The target is emfourin, a protealysin inhibitor from Demequina, or possibly one domain of it.

Target sequence: MIIALEVSGGFVAAPGLAESHRLDTGTLEPALAREVEAIVGGVDAFALPPQVGESRPGGADRFTYALTFRDDDRVHAVELTDPIADPSLARLVEIVRAGPRGA

Starting antibody Fv: VH: QVQLVQSGGEVKKPGASVKVSCKASGYTFDAVLISWVRQAPGQGLEWMGWIGPKKDYTNYEQKFQGRVTMTTDTSTGTAYMELRSLTSDDTAVYYCARTPLGSGKGRSWDFMDVWGQGTTVTVSS VL: DIQLTQSPDSLAVSLGERATINCKSSQSLELPFVDINSLAWYQQKPGQPPKLLIYWANKLESGVPDRFSGSGSGTDFTLTISSLQAEDVAVYYCQQNYFGTTTFGGGTKVDIK

The two are predicted to dock like this:
């Protein structure tokens, strides 16, 4: 499964500008891969609304987290607004962001 | 097999409100977004917003923010769109459409695959 | 916001000939790392709701004739009808849904020449 993350500061950004992270569960350490897959299953990632959190009024000064999920024939893109209310989604973002991007 | 059936046409005066219903036939209402799109006479399609199935999330186009309310009744499988403070510029056909979420391969994820028949709203003095 | 510009506004094509409709986005619609563009094409006949034809820029929706095809990526997209039929007379719209924001193009009217 591919999970892509774009992080931007307080506005919806074009892809590849602020922070870009990519995670392939097929190449992760087994324990971490199991944690990621459990989160994706537990939050039902492919059934999430395309925006989670409050509507964009005044969102210009908050971080946005643009997640894209892909397995085989499924692709789903979800934008999360800071603060991320779901602890599992917050943990997922933390895991994907821990990759060496923009250090 | 999935159909969206909308309430009948309405004639309204400026300043009034309208509430359009959109009833799903089928069992997947919990796994879809319902979007509302309008089309003024002779004009193109204008997206108004969507309402999500889980946690009752909404996203309204900025133009309609403060004037529109979208709700669902999961017990009847019905979505509603209410537009307040009508003007003649709100004369249009109003469509509901579904976007399936979390479904199998080769599907039209994140796009509107089933549309209601439309509800004509006329705003005149 | 993401704007979509369709061209031409109207098009007249002889039966059996190729029709080509363009859609240009004000920003890239490509989702990161997955090679998917968040663009769809719809057909609308008079008095009817829109009908989905193409999703992800180039995937044919179930039940749509294979004379319809979509191509392009990033900011430039094309809908092609390889051999125009009488039932293809309609208005065609492109639509983006990049991270849940939604914009329609202005539409392209296709008529028989």
């Amino acid at each position: 499964m591919i999970i892509a993350l774009e992080v931007s500061g307080g506005f919806v950004a074009a892809p590849g500008l602020a922070e870009s992270h990519r995670l392939d569960t097929g190449t992760l350490e087994p324990a971490l891969a199991r944690e990621v897959e459990a989160i994706v299953g537990g939050v039902d990632a492919f059934a999430l609304p395309p925006q989670v959190g409050e509507s964009r009024p005044g969102g210009a000064d908050r971080f946005t987290y643009a997640l894209t999920f892909r397995d085989d024939d499924r692709v789903h893109a979800v934008e999360l607004t800071d603060p991320i209310a779901d602890p599992s989604l917050a943990r997922l973002v933390e895991i994907v962001r821990a990759g060496p991007r923009g250090a | 097999q999935v159909q969206l059936v909308q309430s009948g046409g309405e004639v309204k005066k400026p300043g009034a409100s309208v509430k359009v219903s959109c009833k799903a036939s089928g069992y997947t209402f919990d796994a879809v977004l319902i979007s509302w799109v309008r089309q003024a006479p002779g004009q193109g399609l204008e997206w108004m917003g969507w309402i999500g199935p889980k946690k009752d999330y909404t996203n309204y186009e900025q133009k309609f923010q403060g004037r529109v309310t979208m709700t669902t009744d999961t017990s009847t499988g019905t979505a509603y769109m209410e537009l307040r403070s009508l003007t003649s510029d709100d004369t249009a056909v109003y469509y509901c459409a579904r976007t399936p979420l979390g479904s199998g391969k080769g599907r039209s994820w994140d796009f509107m695959d089933v549309w209601g028949q439309g509800t004509t709203v006329t705003v005149s003095s | 916001d993401i704007q979509l510009t369709q061209s031409p506004d109207s098009l007249a094509v002889s039966l059996g000939e190729r029709a080509t409709i363009n859609c240009k986005s004000s920003q890239s619609l490509e989702l990161p790392f997955v090679d998917i563009n968040s663009l769809a094409w719809y057909q609308q006949k008079p008095g009817q709701p829109p009908k989905l034809l193409i999703y992800w820029a180039n995937k044919l929706e179930s039940g749509v004739p294979d004379r319809f095809s979509g191509s392009g990526s990033g900011t430039d997209f094309t809908l092609t009808i390889s051999s125009l039929q009488a039932e293809d007379v309609a208005v065609y719209y492109c639509q983006q849904n990049y991270f849940g924001t939604t914009t329609f193009g202005g539409g392209t009217k296709v008529d028989i020449k």

All structures and effects described here were predicted, and none rests on a binding measurement.

## Mutant 1: H:K55Y/L:F33G

H: and L: mark the binder's heavy and light chains, each numbered sequentially; unprefixed residues belong to the target. H:K55, in CDR-H2, had no stable contact, while L:F33, in CDR-L1, lay against A4, S20 and R22. Predicted affinity following H:K55Y/L:F33G turned out higher, and this mutant became the parent sequence.

H:Y55 also found no stable partner, and L:G33 traded the ring's packing for a backbone hydrogen bond to R22. Glycine's flexibility may have let the loop settle against that strand, but neither substitution was tested alone.

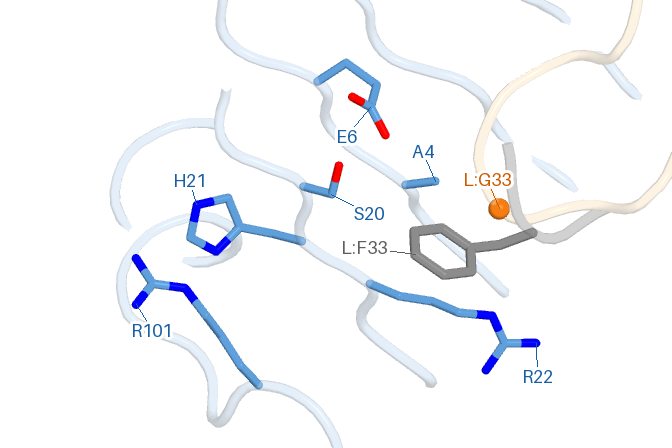
L:F33G near A4, E6, S20 and R22, with the old side chain in gray, the new in orange and target residues in blue. Here and below, any dashes link polar atoms that lie close in one sampled model; the discussion ignores those that don't recur across predictions.

## Mutant 2: L:G100E

L:G100, in CDR-L3, only grazed P50 and Q51. L:G100E was predicted to make the binder bind far worse, and the parent sequence was kept.

The complex could not be modelled with confidence, so the new contacts were unknown. There may have been no room for a side chain, or the loop may have needed a backbone shape that glycine allows.

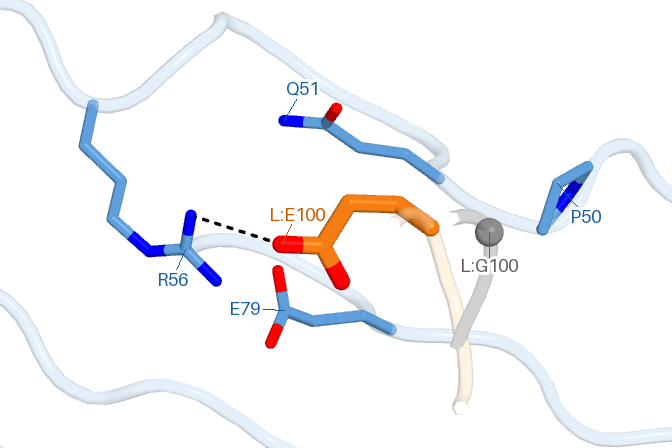
L:G100E with target residues P50, Q51, R56 and E79.

## Mutant 3: H:P53L/H:N59L

In CDR-H2, H:P53 had no lasting contact and H:N59 brushed Q51. Under H:P53L/H:N59L, computed affinity hardly moved, and neither substitution was retained.

H:L53 stayed clear of the target, while H:L59 packed against Q51. A leucine probably had little to gain from a polar glutamine.

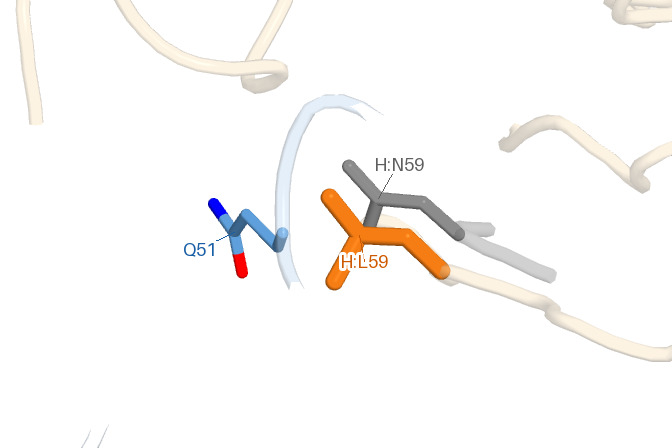
H:N59L beside target residue Q51.

## Mutant 4: L:F99V

L:F99, in CDR-L3, covered the strand residues A66, A77, V78 and E79, and its backbone hydrogen-bonded to Q51. With L:F99V built in, the target was expected to find the binder a looser partner, so phenylalanine stayed.

Valine reached only A66 and E79, and the hydrogen bond disappeared. Small alanines leave room for a broad ring to lie on a sheet, and valine was probably too short to fill it.

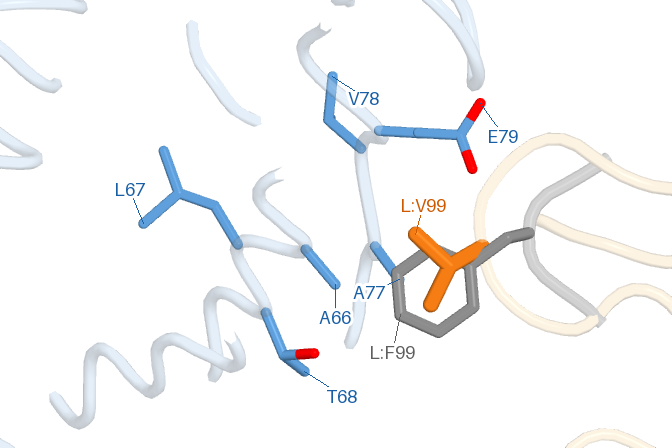
L:F99V among target residues A66, A77, V78 and E79.

## Mutant 5: L:L31M/L:W56R

L:L31, in CDR-L1, rested on T68 and A77, and L:W56, in CDR-L2, on D73 and V75. Modelled affinity following L:L31M/L:W56R came out lower, and the pair was dropped.

L:M31 only skimmed A77, as L:R56 did V75. H:W109 gained packing on A77, but the backbone hydrogen bonds from L:G33 to R22 and L:V34 to R70 were lost. The flexible replacements seemed to seat the light chain less snugly on the sheet, though either could have been responsible.

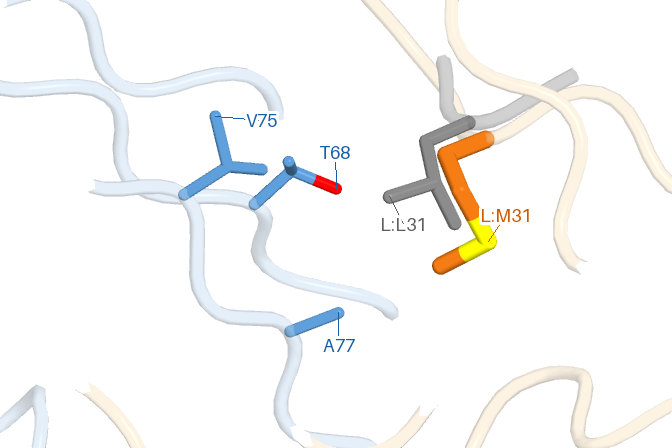
L:L31M with target residues T68, V75 and A77.

## Mutant 6: H:L101P/L:V34I

H:L101, in CDR-H3, packed against the helical A47. L:V34, in CDR-L1, sat on T68 and R70, with a backbone hydrogen bond to R70. H:L101P/L:V34I made the binder bind worse in the prediction and was not carried forward.

H:P101 lost steady contact, and neighbouring H:G102 lost its backbone hydrogen bond to F46. L:I34 added packing on I2 but gave up the hydrogen bond to R70. Proline may have bent CDR-H3 away from the helix, although the isoleucine could also have contributed.

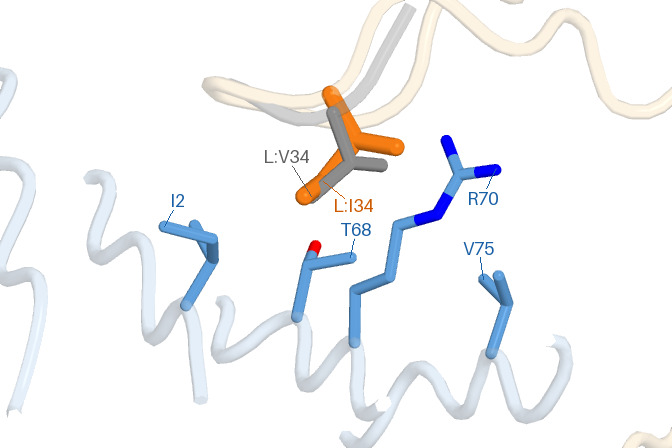
L:V34I with target residues I2, T68, R70 and V75.

## Mutant 7: H:G102P

H:G102, in CDR-H3, formed a backbone-to-backbone hydrogen bond with F46. Under H:G102P, predicted affinity stayed about level, and the parent sequence was unchanged.

Proline, which has no amide hydrogen, made no such bond but packed against F46, R74 and H76. The new packing plausibly paid for the lost bond.

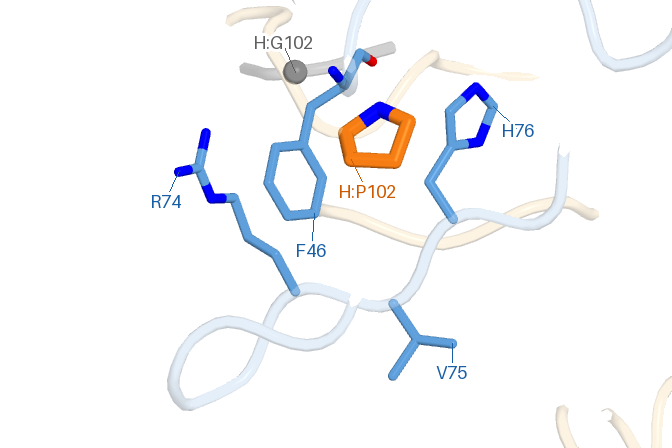
H:G102P with target residues F46, R74, V75 and H76.

## Mutant 8: H:S108T/L:F99R

H:S108, in CDR-H3, lightly touched R74, V75 and H76. L:F99 lay across A66 and A77 to E79 and bonded to Q51. With H:S108T/L:F99R, the binder was predicted to be a looser partner, and both substitutions were discarded.

H:T108 still made only glancing contacts, now including F46. L:R99 formed a salt bridge with E6 and kept A66 and E79, but lost A77, V78 and the Q51 bond. These losses matched valine's, suggesting that a charge pair could not replace the ring, though the threonine's effect was not isolated.

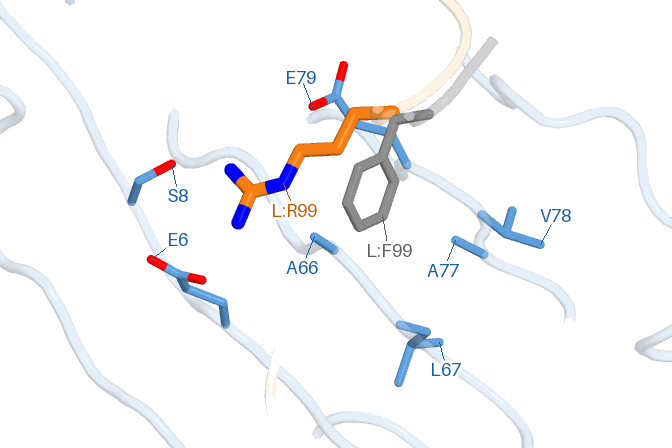
L:F99R with target residues E6, A66, A77, V78 and E79.

## Mutant 9: H:P53R

H:P53, in CDR-H2, had no steady partner on the target. Computed affinity following H:P53R was essentially unchanged, and proline remained.

Arginine found no partner either, just as leucine had not. This side chain apparently contributed little to the interface, whatever its chemistry.

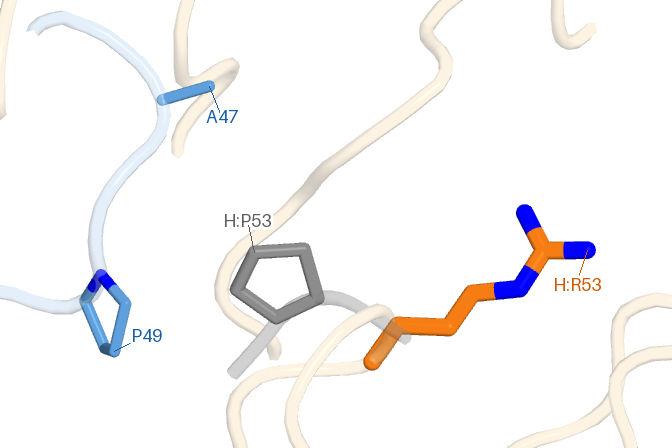
H:P53R near target residues A47 and P49.

## Mutant 10: H:Y57L/H:G102S

H:Y57, in CDR-H2, packed against P49, and H:G102 held its backbone bond to F46. H:Y57L/H:G102S was expected to make the binder bind worse, so the parent sequence stood.

H:L57 still reached P49, though without the aromatic face that suits a proline ring. H:S102 lost the F46 bond and, unlike proline at that position, offered no packing in exchange. Either change could have explained the decline.

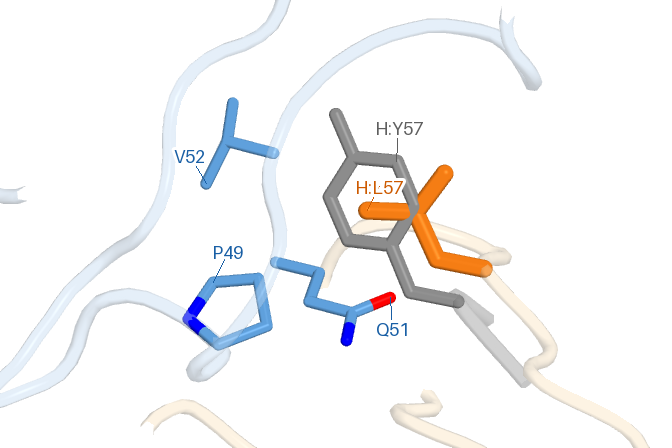
H:Y57L with target residues P49, Q51 and V52.

## Mutant 11: L:F99Y

L:F99 spanned A66, A77, V78 and E79, with its backbone bonded to Q51. Under L:F99Y, modelled affinity held roughly steady, and the substitution was not adopted.

Tyrosine preserved all these contacts and added a hydrogen bond to T68. The ring appeared to be what mattered, and the extra bond perhaps only repaid the cost of taking the hydroxyl out of water.

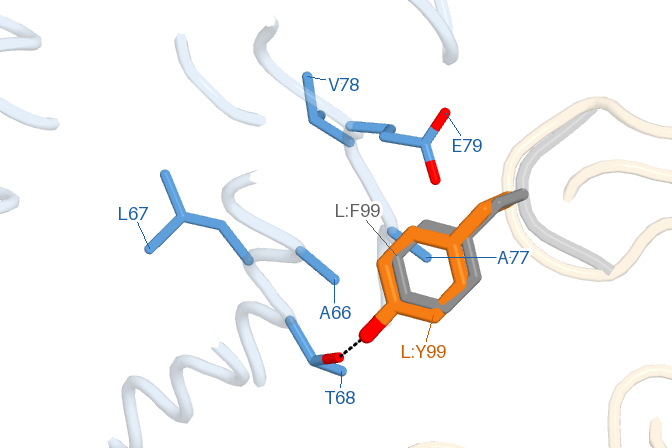
L:F99Y with target residues A66, T68, A77, V78 and E79.

## Mutant 12: H:K54R/L:T101R

H:K54, in CDR-H2, had paired with D44 in the starting design but had no stable contact in the parent sequence. L:T101, in CDR-L3, just brushed Q51. With H:K54R/L:T101R, the target was predicted to find the binder a tighter partner, and this mutant became the parent sequence.

H:R54 formed a salt bridge with D44, and L:R101 formed another with E79. Arginine's long reach and broad charged tip probably suited these carboxylates, and here no packing had to be surrendered. The share of each substitution was unknown.

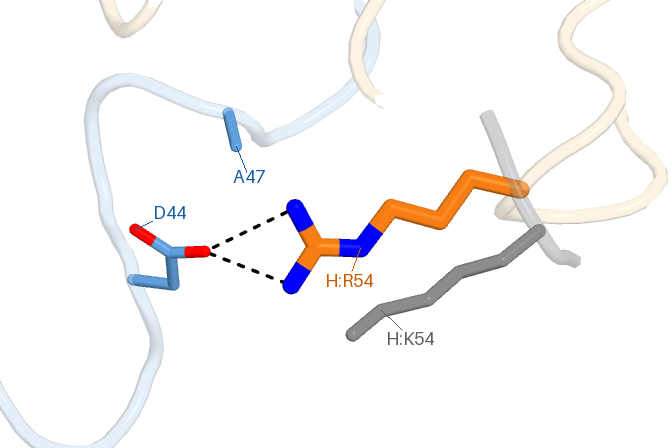
H:K54R with target residues D44 and A47.

## Mutant 13: H:Y55F/L:F99L

In the new parent sequence, H:Y55 packed against P49, while L:F99 kept its sheet contacts and its bond to Q51. Predicted affinity following H:Y55F/L:F99L was lower, and neither was kept.

H:F55 no longer held P49. L:L99 retained the Q51 bond but packed only on A66, and a new backbone bond between H:G106 and D73 did not make up the difference. The result fitted a preference for an aromatic ring at L:99, though the change at H:55 may also have mattered.

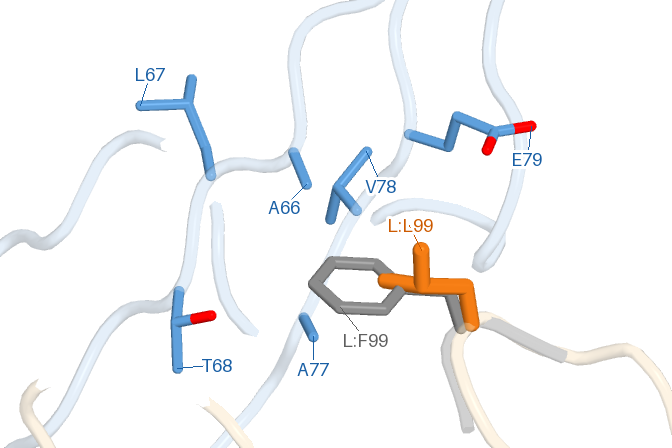
L:F99L with target residues A66, A77, V78 and E79.

## Mutant 14: H:D110Y/L:I36M

H:D110, in CDR-H3, grazed V75 and H76, and L:I36, in CDR-L1, grazed R70 and V75. H:D110Y/L:I36M left the binder's computed binding about the same and was set aside.

H:Y110 packed on H76 and hydrogen-bonded to it and to the A77 backbone, while L:M36 packed on R70 and V75. The binder also shifted. H:W109 gained a bond to the F46 backbone and packing on A47 and L48, but H:L33 lost P50, H:W50 lost P49 and H:L101 lost A47. Gains and losses seemed to cancel.

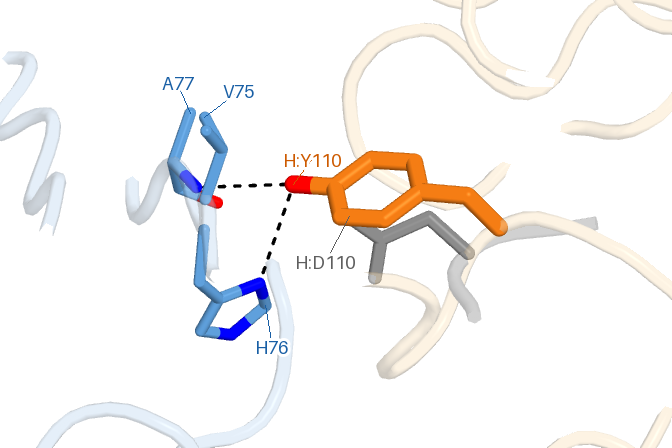
H:D110Y with target residues V75, H76 and A77.

## Mutant 15: H:G52S

H:G52, in CDR-H2, made no lasting contact. Under H:G52S, predicted affinity moved upward, and this mutant became the parent sequence.

Serine packed against P49, alongside the surrounding aromatic residues. Its small side chain probably filled a gap and may also have steadied the loop. As a lone substitution, it could be credited with the gain.

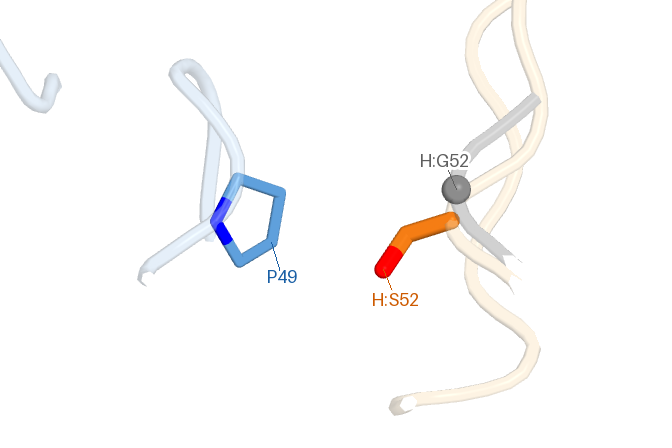
H:G52S beside target residue P49.

## Mutant 16: L:S38A

L:S38, in CDR-L1, had no stable contact with the target. With L:S38A, the binder was expected to be a much unchanged partner, and serine was retained.

Alanine also stayed out of reach. H:W109 lost its packing on R74, with no evident cost.

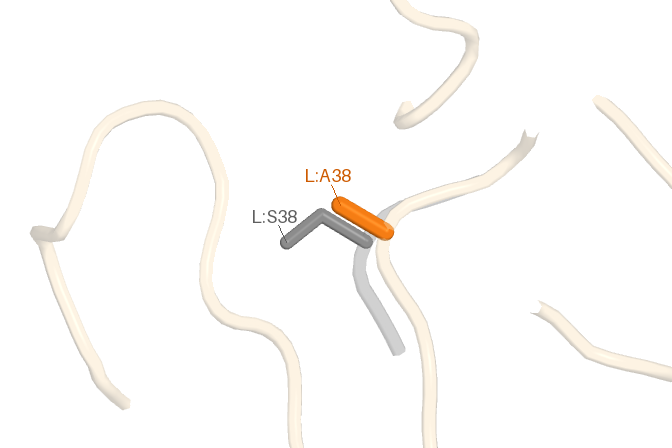
L:S38A, with no target residue close enough to be drawn.

## The resulting design

The best design was mutant 15, carrying H:G52S/H:K54R/H:K55Y/L:F33G/L:T101R. Its interface was modelled with confidence, and it was predicted to bind far better than the starting design.

Final sequence: VH: QVQLVQSGGEVKKPGASVKVSCKASGYTFDAVLISWVRQAPGQGLEWMGWISPRYDYTNYEQKFQGRVTMTTDTSTGTAYMELRSLTSDDTAVYYCARTPLGSGKGRSWDFMDVWGQGTTVTVSS VL: DIQLTQSPDSLAVSLGERATINCKSSQSLELPGVDINSLAWYQQKPGQPPKLLIYWANKLESGVPDRFSGSGSGTDFTLTISSLQAEDVAVYYCQQNYFGRTTFGGGTKVDIK

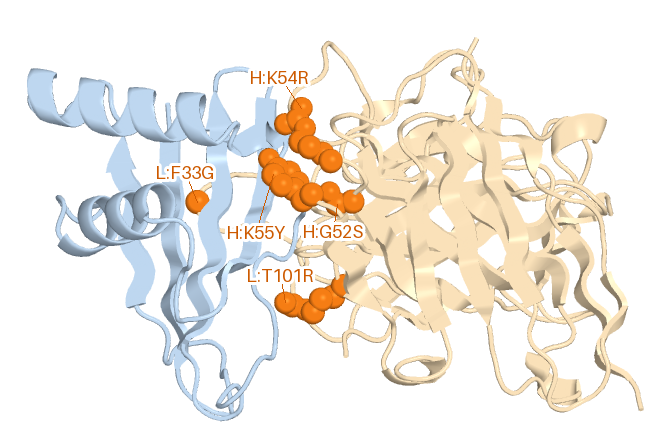
The whole final complex, with the target in pale blue, the binder in pale orange and side chains that differ from the start as orange spheres.

## What the target wanted

On the sheet, the predictions favored an aromatic ring at L:99, phenylalanine or tyrosine, covering A66 and A77 to E79. They also favored keeping hydrophobic L:L31, L:V34 and L:W56 over T68, R70, V75 and A77, although these were varied only in paired substitutions. Glycine at L:33 came in together with tyrosine at H:55.

Around the target's P49 to V52 loop, the favored arrangement was a cradle of H:L33, H:W50, H:Y55 and H:Y57, completed by a small serine at H:52. At the helix, H:L101 rested on A47, and H:102 could offer either glycine's backbone bond or proline's packing against F46. Arginines at H:54 and L:101, favored as a pair, met the acidic D44 and E79.

The predictions argued most strongly against glutamate in place of L:G100, and also against non-aromatic residues at L:99 and pairs of substitutions that broke backbone hydrogen bonds without adequate replacement. The changes at H:53 and L:38 made little difference, and added contacts brought no predicted gain when they displaced existing ones.